# Editing a minibinder against an RNase H type-1 domain-containing protein

The target is an RNase H type-1 domain-containing protein from *Dipteronia dyeriana*.

Target sequence: MIGYGAIIRENSGGVKAAGIKNAKATLDPIIAEAMAVKYGILLALESNLVPFQIETDSLQLVNILCEGRIPSADVGPVIGEILGLLEPLPCWSIRHVPRLGNLVAHSLAKMGLSAASDCSWLNGNPPCVEKFIKADACL

Starting binder: NKMKYLLKILSILENIREIVKEKLEKDEENEELKEQLKIVEEMIKIVYYLIVKEFKKQQKKSGSSGETVRLQVSAA

Here is the predicted structure of the unmutated complex.
Amino acid sequence: MIGYGAIIRENSGGVKAAGIKNAKATLDPIIAEAMAVKYGILLALESNLVPFQIETDSLQLVNILCEGRIPSADVGPVIGEILGLLEPLPCWSIRHVPRLGNLVAHSLAKMGLSAASDCSWLNGNPPCVEKFIKADACL
Amino acid sequence: NKMKYLLKILSILENIREIVKEKLEKDEENEELKEQLKIVEEMIKIVYYLIVKEFKKQQKKSGSSGETVRLQVSAA
Repeated sequence: MIGYGAIIRENSGGVKAAGIKNAKATLDPIIAEAMAVKYGILLALESNLVPFQIETDSLQLVNILCEGRIPSADVGPVIGEILGLLEPLPCWSIRHVPRLGNLVAHSLAKMGLSAASDCSWLNGNPPCVEKFIKADACL
Repeated sequence: NKMKYLLKILSILENIREIVKEKLEKDEENEELKEQLKIVEEMIKIVYYLIVKEFKKQQKKSGSSGETVRLQVSAA
């Protein structure tokens, strides 16, 4: 079981959307992080929240996506899907953030592990991450 | 509205893909499961095409958007 979490915020820290999802799978960590990026992009497209900067605590994934080529490894198909979704966008970027700077998204991902179904919030978030949102807003 | 339905369809198809892959791990030479996986993967490609098409249609109507937002993601 893998949980995915995504949150979309203004630079001020205000929440525009949040989502959780899970999958019954055993995935290498890099594939799981790529799936989380894909899920986050789909949430942004659903919410019409473009342009965006993707933030992940996976430096390996940042390097792969900045290169912009589909690797031959098992993660390749997911990277191809991500690049396909990004292609029509006028502007996007990706950067690495440390785990301590990604606690909201990580908490959402953990919540996804036990969720009965995919959930999303427009202009809001589940209560369990509010303290992390407040802490991040000062950064 | 239509985007929300496409995303639900994608989620269902991705779950089916994982179920078929899991069965193939137990029976790697099963030709019926291989064909099922091929069909599901083709359906997923069609849904991605429809998602991109729907987004482009919405963007043409809306025009440019506001400030860049932060999209924070993680897996657990």

Every structure and every change in binding described here comes from computation, not from measurement.

## Candidate 1: S74A

Binder S74, in the binder's strand, pairs through its backbone with target G5, lies against A105 and H106, and hydrogen-bonds to H106. Changing it to alanine is computed to be neutral, so the starting binder remains the parent sequence. Alanine keeps the pairing and packing, which suggests that the lost bond to H106 contributes little.

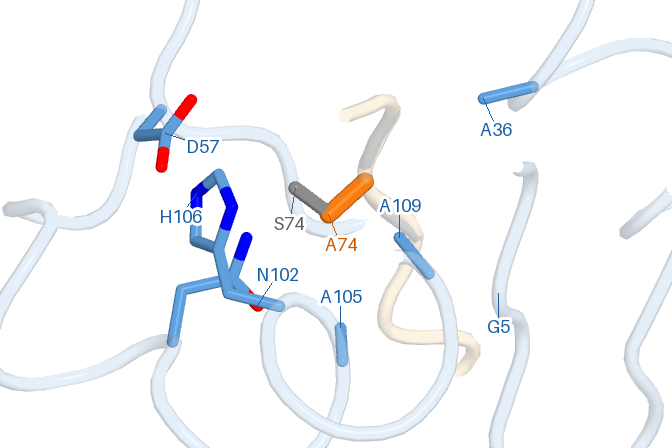
S74A near target G5, A105 and H106, with the old side chain gray, the new one orange and target residues blue. Dashes in these pictures mark polar contacts in a single prediction; the discussion ignores those that don't recur across predictions.

## Candidate 2: L71I

Strand residue L71 nestles among target I8, G40, I41, F52 and I54, while its backbone pairs with Q53 and E55. Isoleucine ties by the score and is not adopted. It trades I41 and I54 for A44 and preserves the pairing, apparently an even exchange between similar hydrophobic side chains.

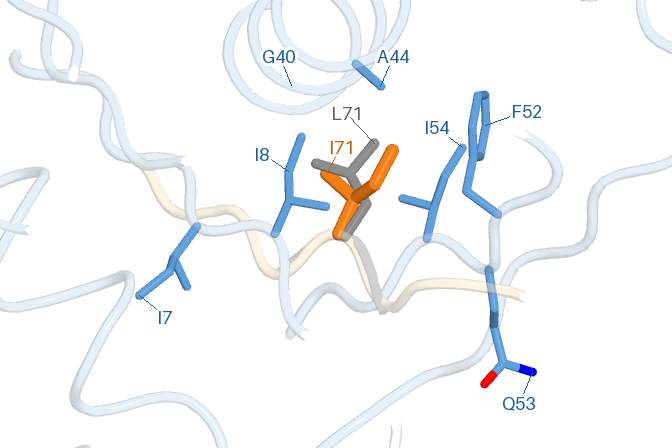
L71I with target I8, G40, A44 and F52.

## Candidate 3: Q72S

Binder Q72 pairs with the backbone of target I7, rests on I7 and E55, and hydrogen-bonds to R9 and E55. Serine makes no appreciable computed difference, and the parent sequence stands. The hydrogen bonds survive without the packing, so glutamine's length seems dispensable.

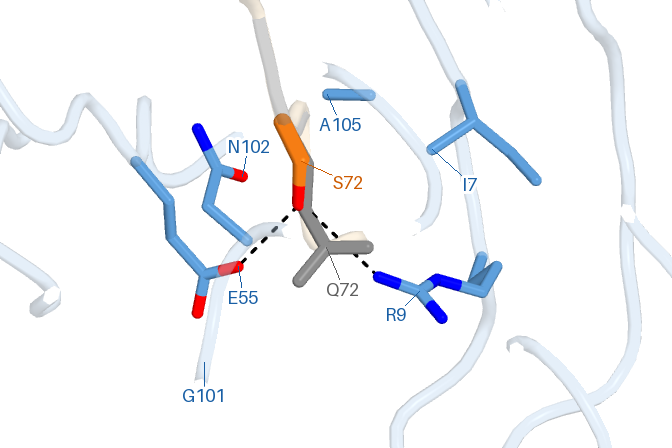
Q72S with target I7, R9 and E55.

## Candidate 4: E67H

E67, in the loop before the binder's strand, only grazes target P51. Histidine here is computed to be strongly unfavorable and is discarded. It too grazes P51, but the binder shifts, and its L7 and L10 leave target L42. The local contacts do not explain this.

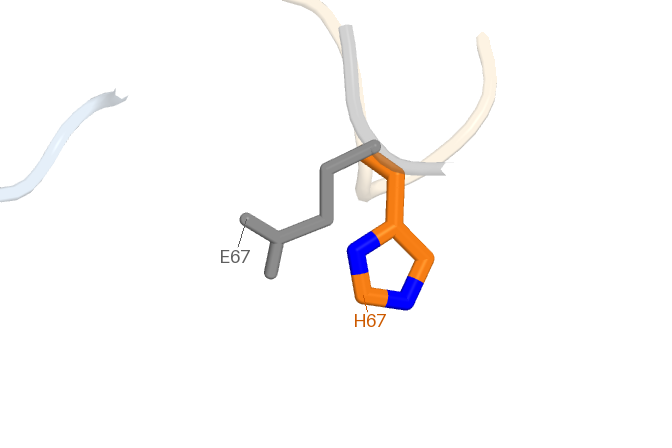
E67H, with no target residue near enough to be drawn.

## Candidate 5: I51F

In the binder's second helix, I51 touches target L42. The phenylalanine candidate is far inferior by the score and is dropped. The ring meets target L83 instead, and binder S11 loses its hydrogen bonds to K21 and D118. The bulkier side chain may not fit beside L42.

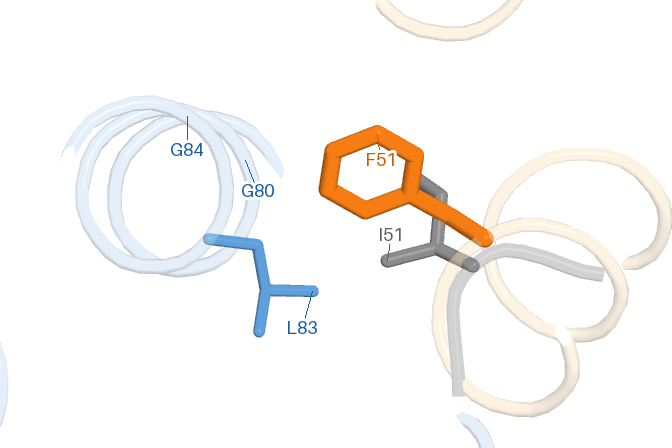
I51F near target G80, L83 and G84, with the old binder overlaid on the new pose.

## Candidate 6: L10V

L10, in the binder's first helix, also leans on target L42. Shortening it to valine is computed to be highly unfavorable, so leucine stays. Valine finds no lasting contact, and the binder slides toward target I70, D74 and G76. Leucine's reach probably helps hold this helix on L42.

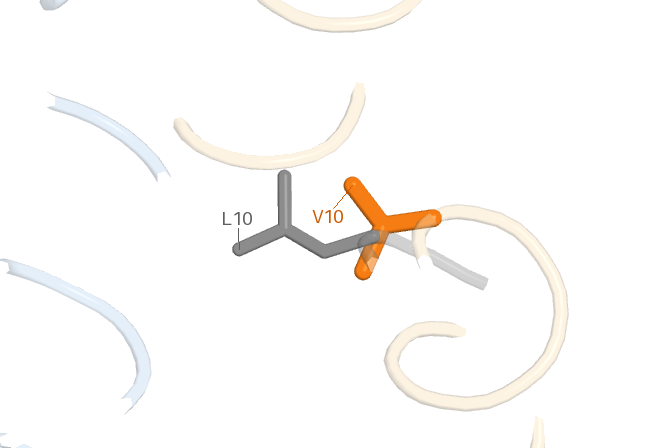
L10V, with the old binder overlaid on the new pose and no target residue within drawing range.

## Candidate 7: V52R

V52, in the binder's second helix, sits against target L85 and P88. Arginine is inferior by the score and is not kept. It merely brushes target G84, and a long, charged side chain is probably a poor substitute on this nonpolar patch.

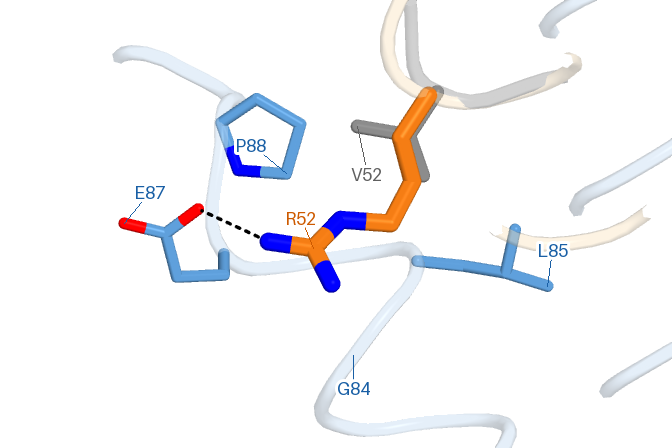
V52R with target G84, L85 and P88.

## Candidate 8: L71D

This edit puts aspartate in place of binder L71, among the hydrophobic target residues I8, I41, F52 and I54. It is computed to be about neutral, leaving the parent sequence unchanged. Aspartate touches I8 and G40 and retains the backbone pairing, which may matter more here than side-chain packing. Burying a charge is normally costly, so this tolerance deserves caution.

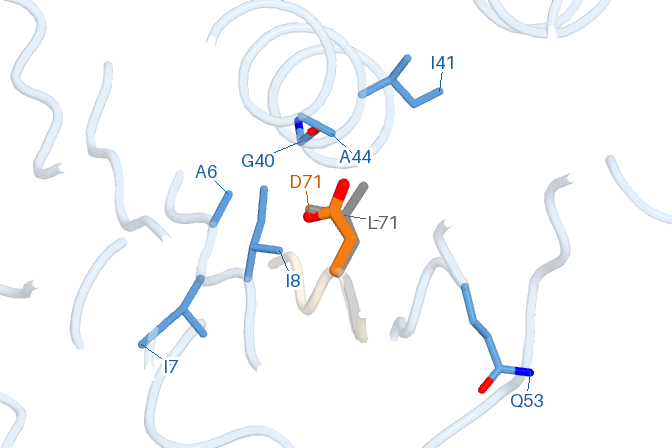
L71D with target I8, G40, I41 and Q53.

## Candidate 9: R17H

R17, in the binder's first helix, forms a salt bridge with target E81 while lying near the like-charged K38. By the score, histidine is greatly inferior, and arginine is retained. Histidine holds no stable contact, and the binder moves off target L42. Shorter and mostly uncharged, it presumably cannot replace the bridge.

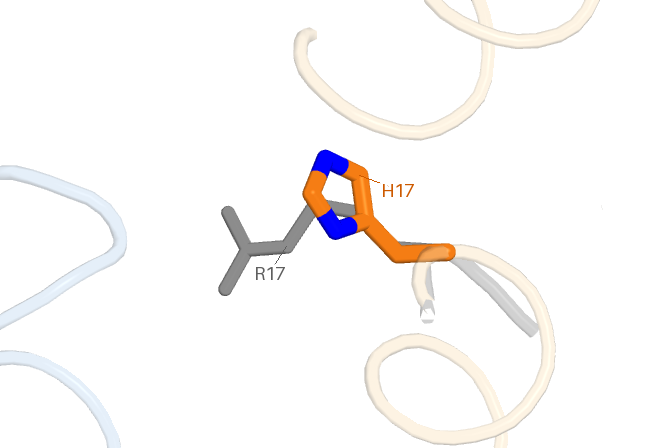
R17H, with the old binder overlaid on the new pose and no target residue close enough to show.

## Candidate 10: L7V

L7, in the binder's first helix, contacts target L42 and E46. Valine is computed to be favorable, and this candidate becomes the parent sequence. V7 touches only L42, while binder K4 now reaches E46 and binder I51 leaves L42. The smaller side chain may let the helix settle more comfortably.

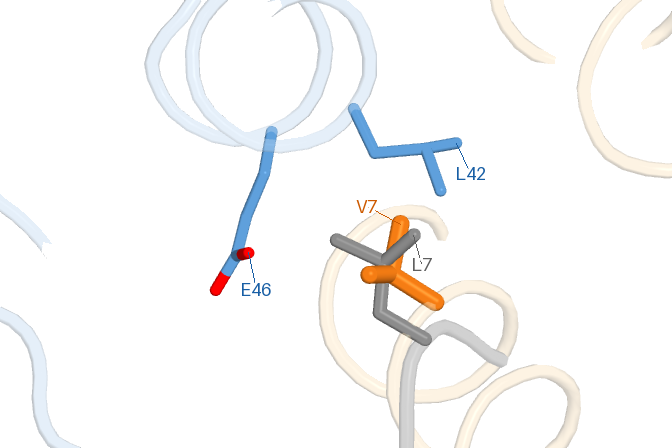
L7V with target L42 and E46.

## Candidate 11: Q72F

Phenylalanine replaces binder Q72, whose side chain hydrogen-bonds to target R9 and E55. The candidate is level with the parent sequence by the score and is set aside. The ring lies against I7, R9 and E55, and the backbone pairing persists. Taken with Q72S, this suggests that the backbone does most of the work here.

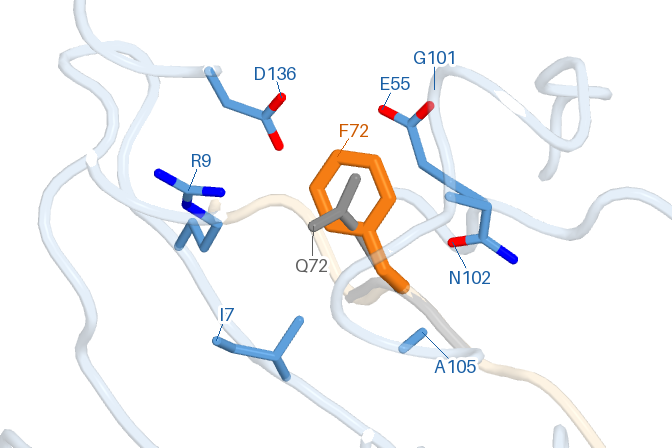
Q72F with target I7, R9 and E55.

## Candidate 12: E14Y

E14, in the binder's first helix, makes a salt bridge with target K38, close to the like-charged E81. Tyrosine is computed to be very unfavorable and is rejected. It lands on target G76 and P77 as the binder shifts away from L42. As with R17H, removing a charged partner seems to unseat the helices.

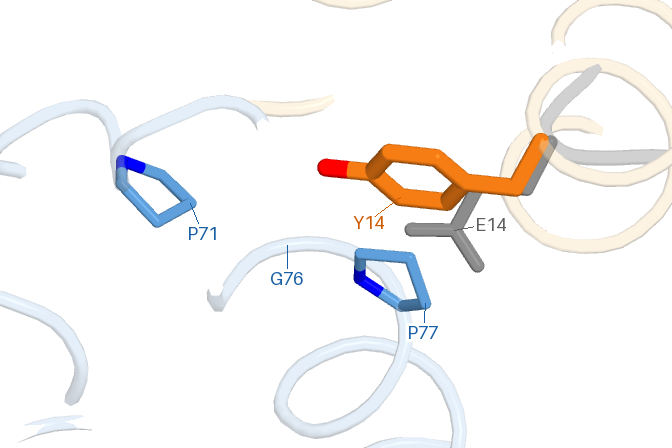
E14Y near target P71, G76 and P77, with the old binder overlaid on the new pose.

## Candidate 13: V73W

Strand residue V73 fits against target A6, A36 and V37, with backbone hydrogen bonds to E55 and N102. Tryptophan proves far inferior by the score, so valine remains. The ring reaches further, to target I54, T56 and L61, but the pairing with E55 is lost. Its bulk likely pries the strands apart.

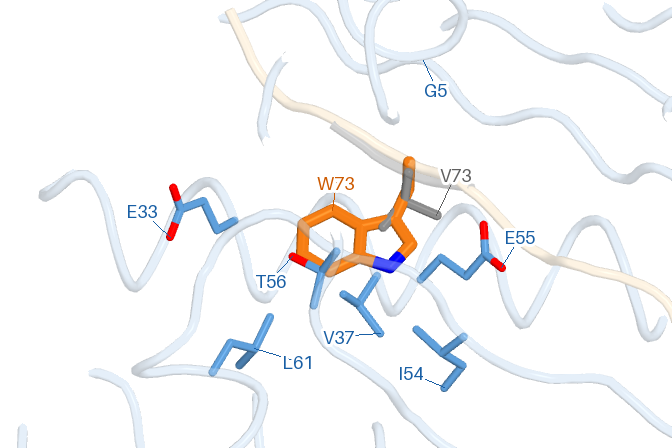
V73W with target V37, I54, E55, T56 and L61.

## Candidate 14: L71Y

Tyrosine now replaces binder L71 in the pocket lined by target I8, G40, I41, F52 and I54. The edit is computed to be strongly unfavorable and is not carried forward. Tyrosine keeps leucine's contacts and even hydrogen-bonds to the backbone of I41, though binder Q72 stops packing against target I7. The contacts hardly explain the loss, but since isoleucine and aspartate are tolerated, crowding is plausible.

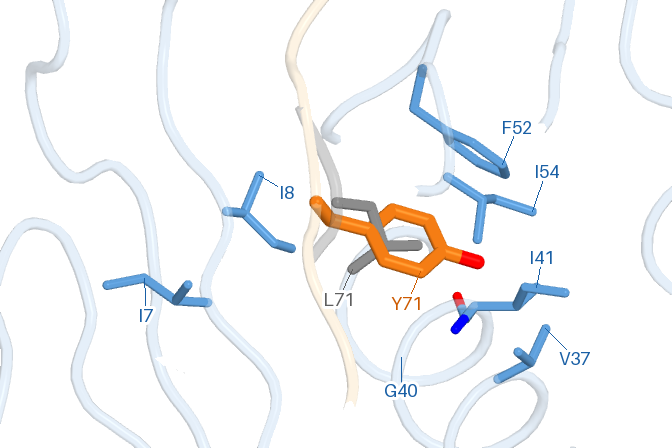
L71Y with target I8, G40, I41, F52 and I54.

## Candidate 15: S64F

S64, in the binder's connecting loop, has no persistent contact with the target. Phenylalanine is neither superior nor inferior by the score, and serine stays. The ring does reach target V50 and P90, but contacts from a presumably flexible loop may add little.

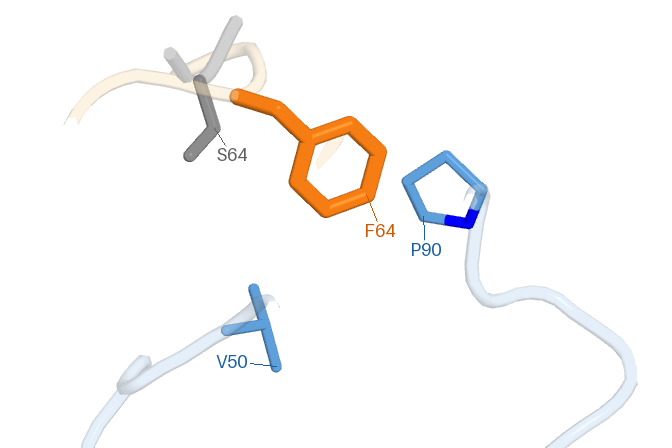
S64F with target V50 and P90.

## Candidate 16: S11F

S11, in the binder's first helix, hydrogen-bonds to target K21 and D118. Phenylalanine is superior by the score and joins L7V in the parent sequence. It settles against target K21, Y39 and L42, while binder K4 loses E46. Covering this largely nonpolar surface probably outweighs hydrogen bonds that water could also supply.

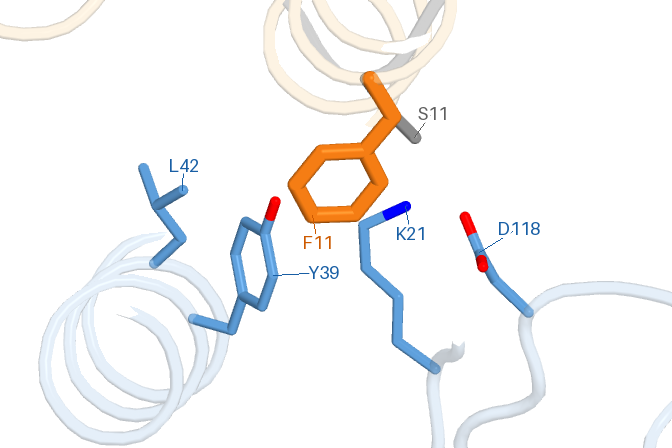
S11F with target K21, Y39, L42 and D118.

## Candidate 17: F55T

F55, in the binder's second helix, rests on target L45, V50 and L89. The change to threonine is computed to be favorable and enters the parent sequence. T55 touches target P88 and L89. Binder M3 now meets L45, binder Q59 meets L89, and binder N1 hydrogen-bonds to the backbone of E46. Removing the ring may let both helices approach more closely.

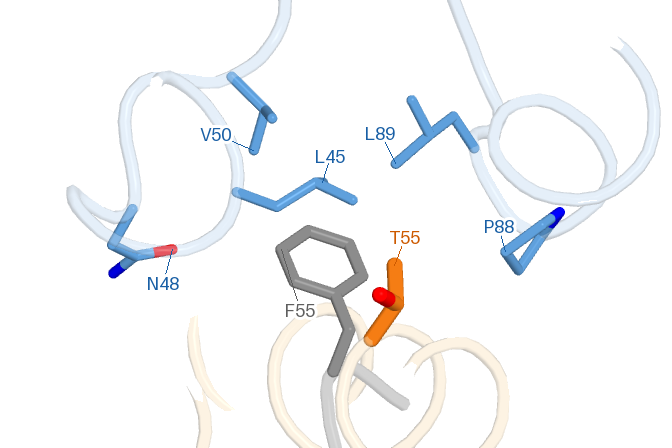
F55T with target L45, V50, P88 and L89.

## The resulting design

The best design carries L7V, S11F and F55T. It is far superior to the starting binder by the score, and its interface is predicted with confidence.

Final binder: NKMKYLVKILFILENIREIVKEKLEKDEENEELKEQLKIVEEMIKIVYYLIVKETKKQQKKSGSSGETVRLQVSAA

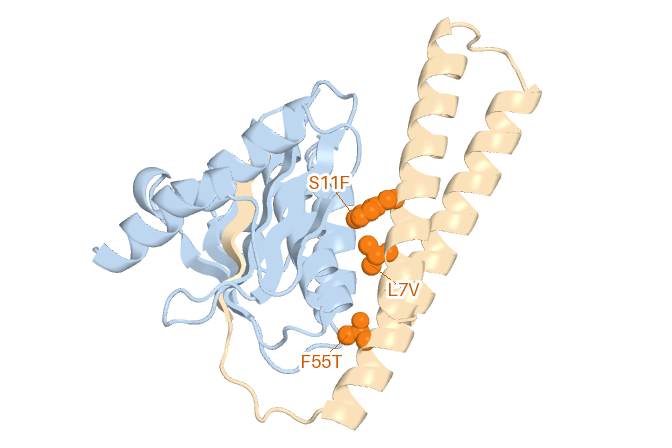
The final complex, with the target pale blue, the binder pale orange and the side chains that differ from the start as orange spheres.

## What this target wants

The predictions favor a binder strand, residues 69 to 76, that pairs with target strands on both sides, around G5 to R9 and Q53 to E55. Position 72 accepts small polar or aromatic side chains, and 74 accepts serine or alanine. Inward-facing positions 71 and 73 suit modest sizes such as leucine and valine, and the large aromatics tried there are disfavored.

On the helices, the predictions favor covering target L42 with valine at binder position 7, leucine at 10 and phenylalanine at 11. Near target P88 and L89, they prefer valine to arginine at 52 and threonine to phenylalanine at 55. Binder Y48, never edited, hydrogen-bonds to target K38 and E81, and binder E14 pairs its charge with K38.

The predictions also favor keeping binder R17, I51 and E67, although none holds a steady contact in the final model. They argue against shortening L10, removing the charge at 14 or 17, or adding bulk simply to gain contacts.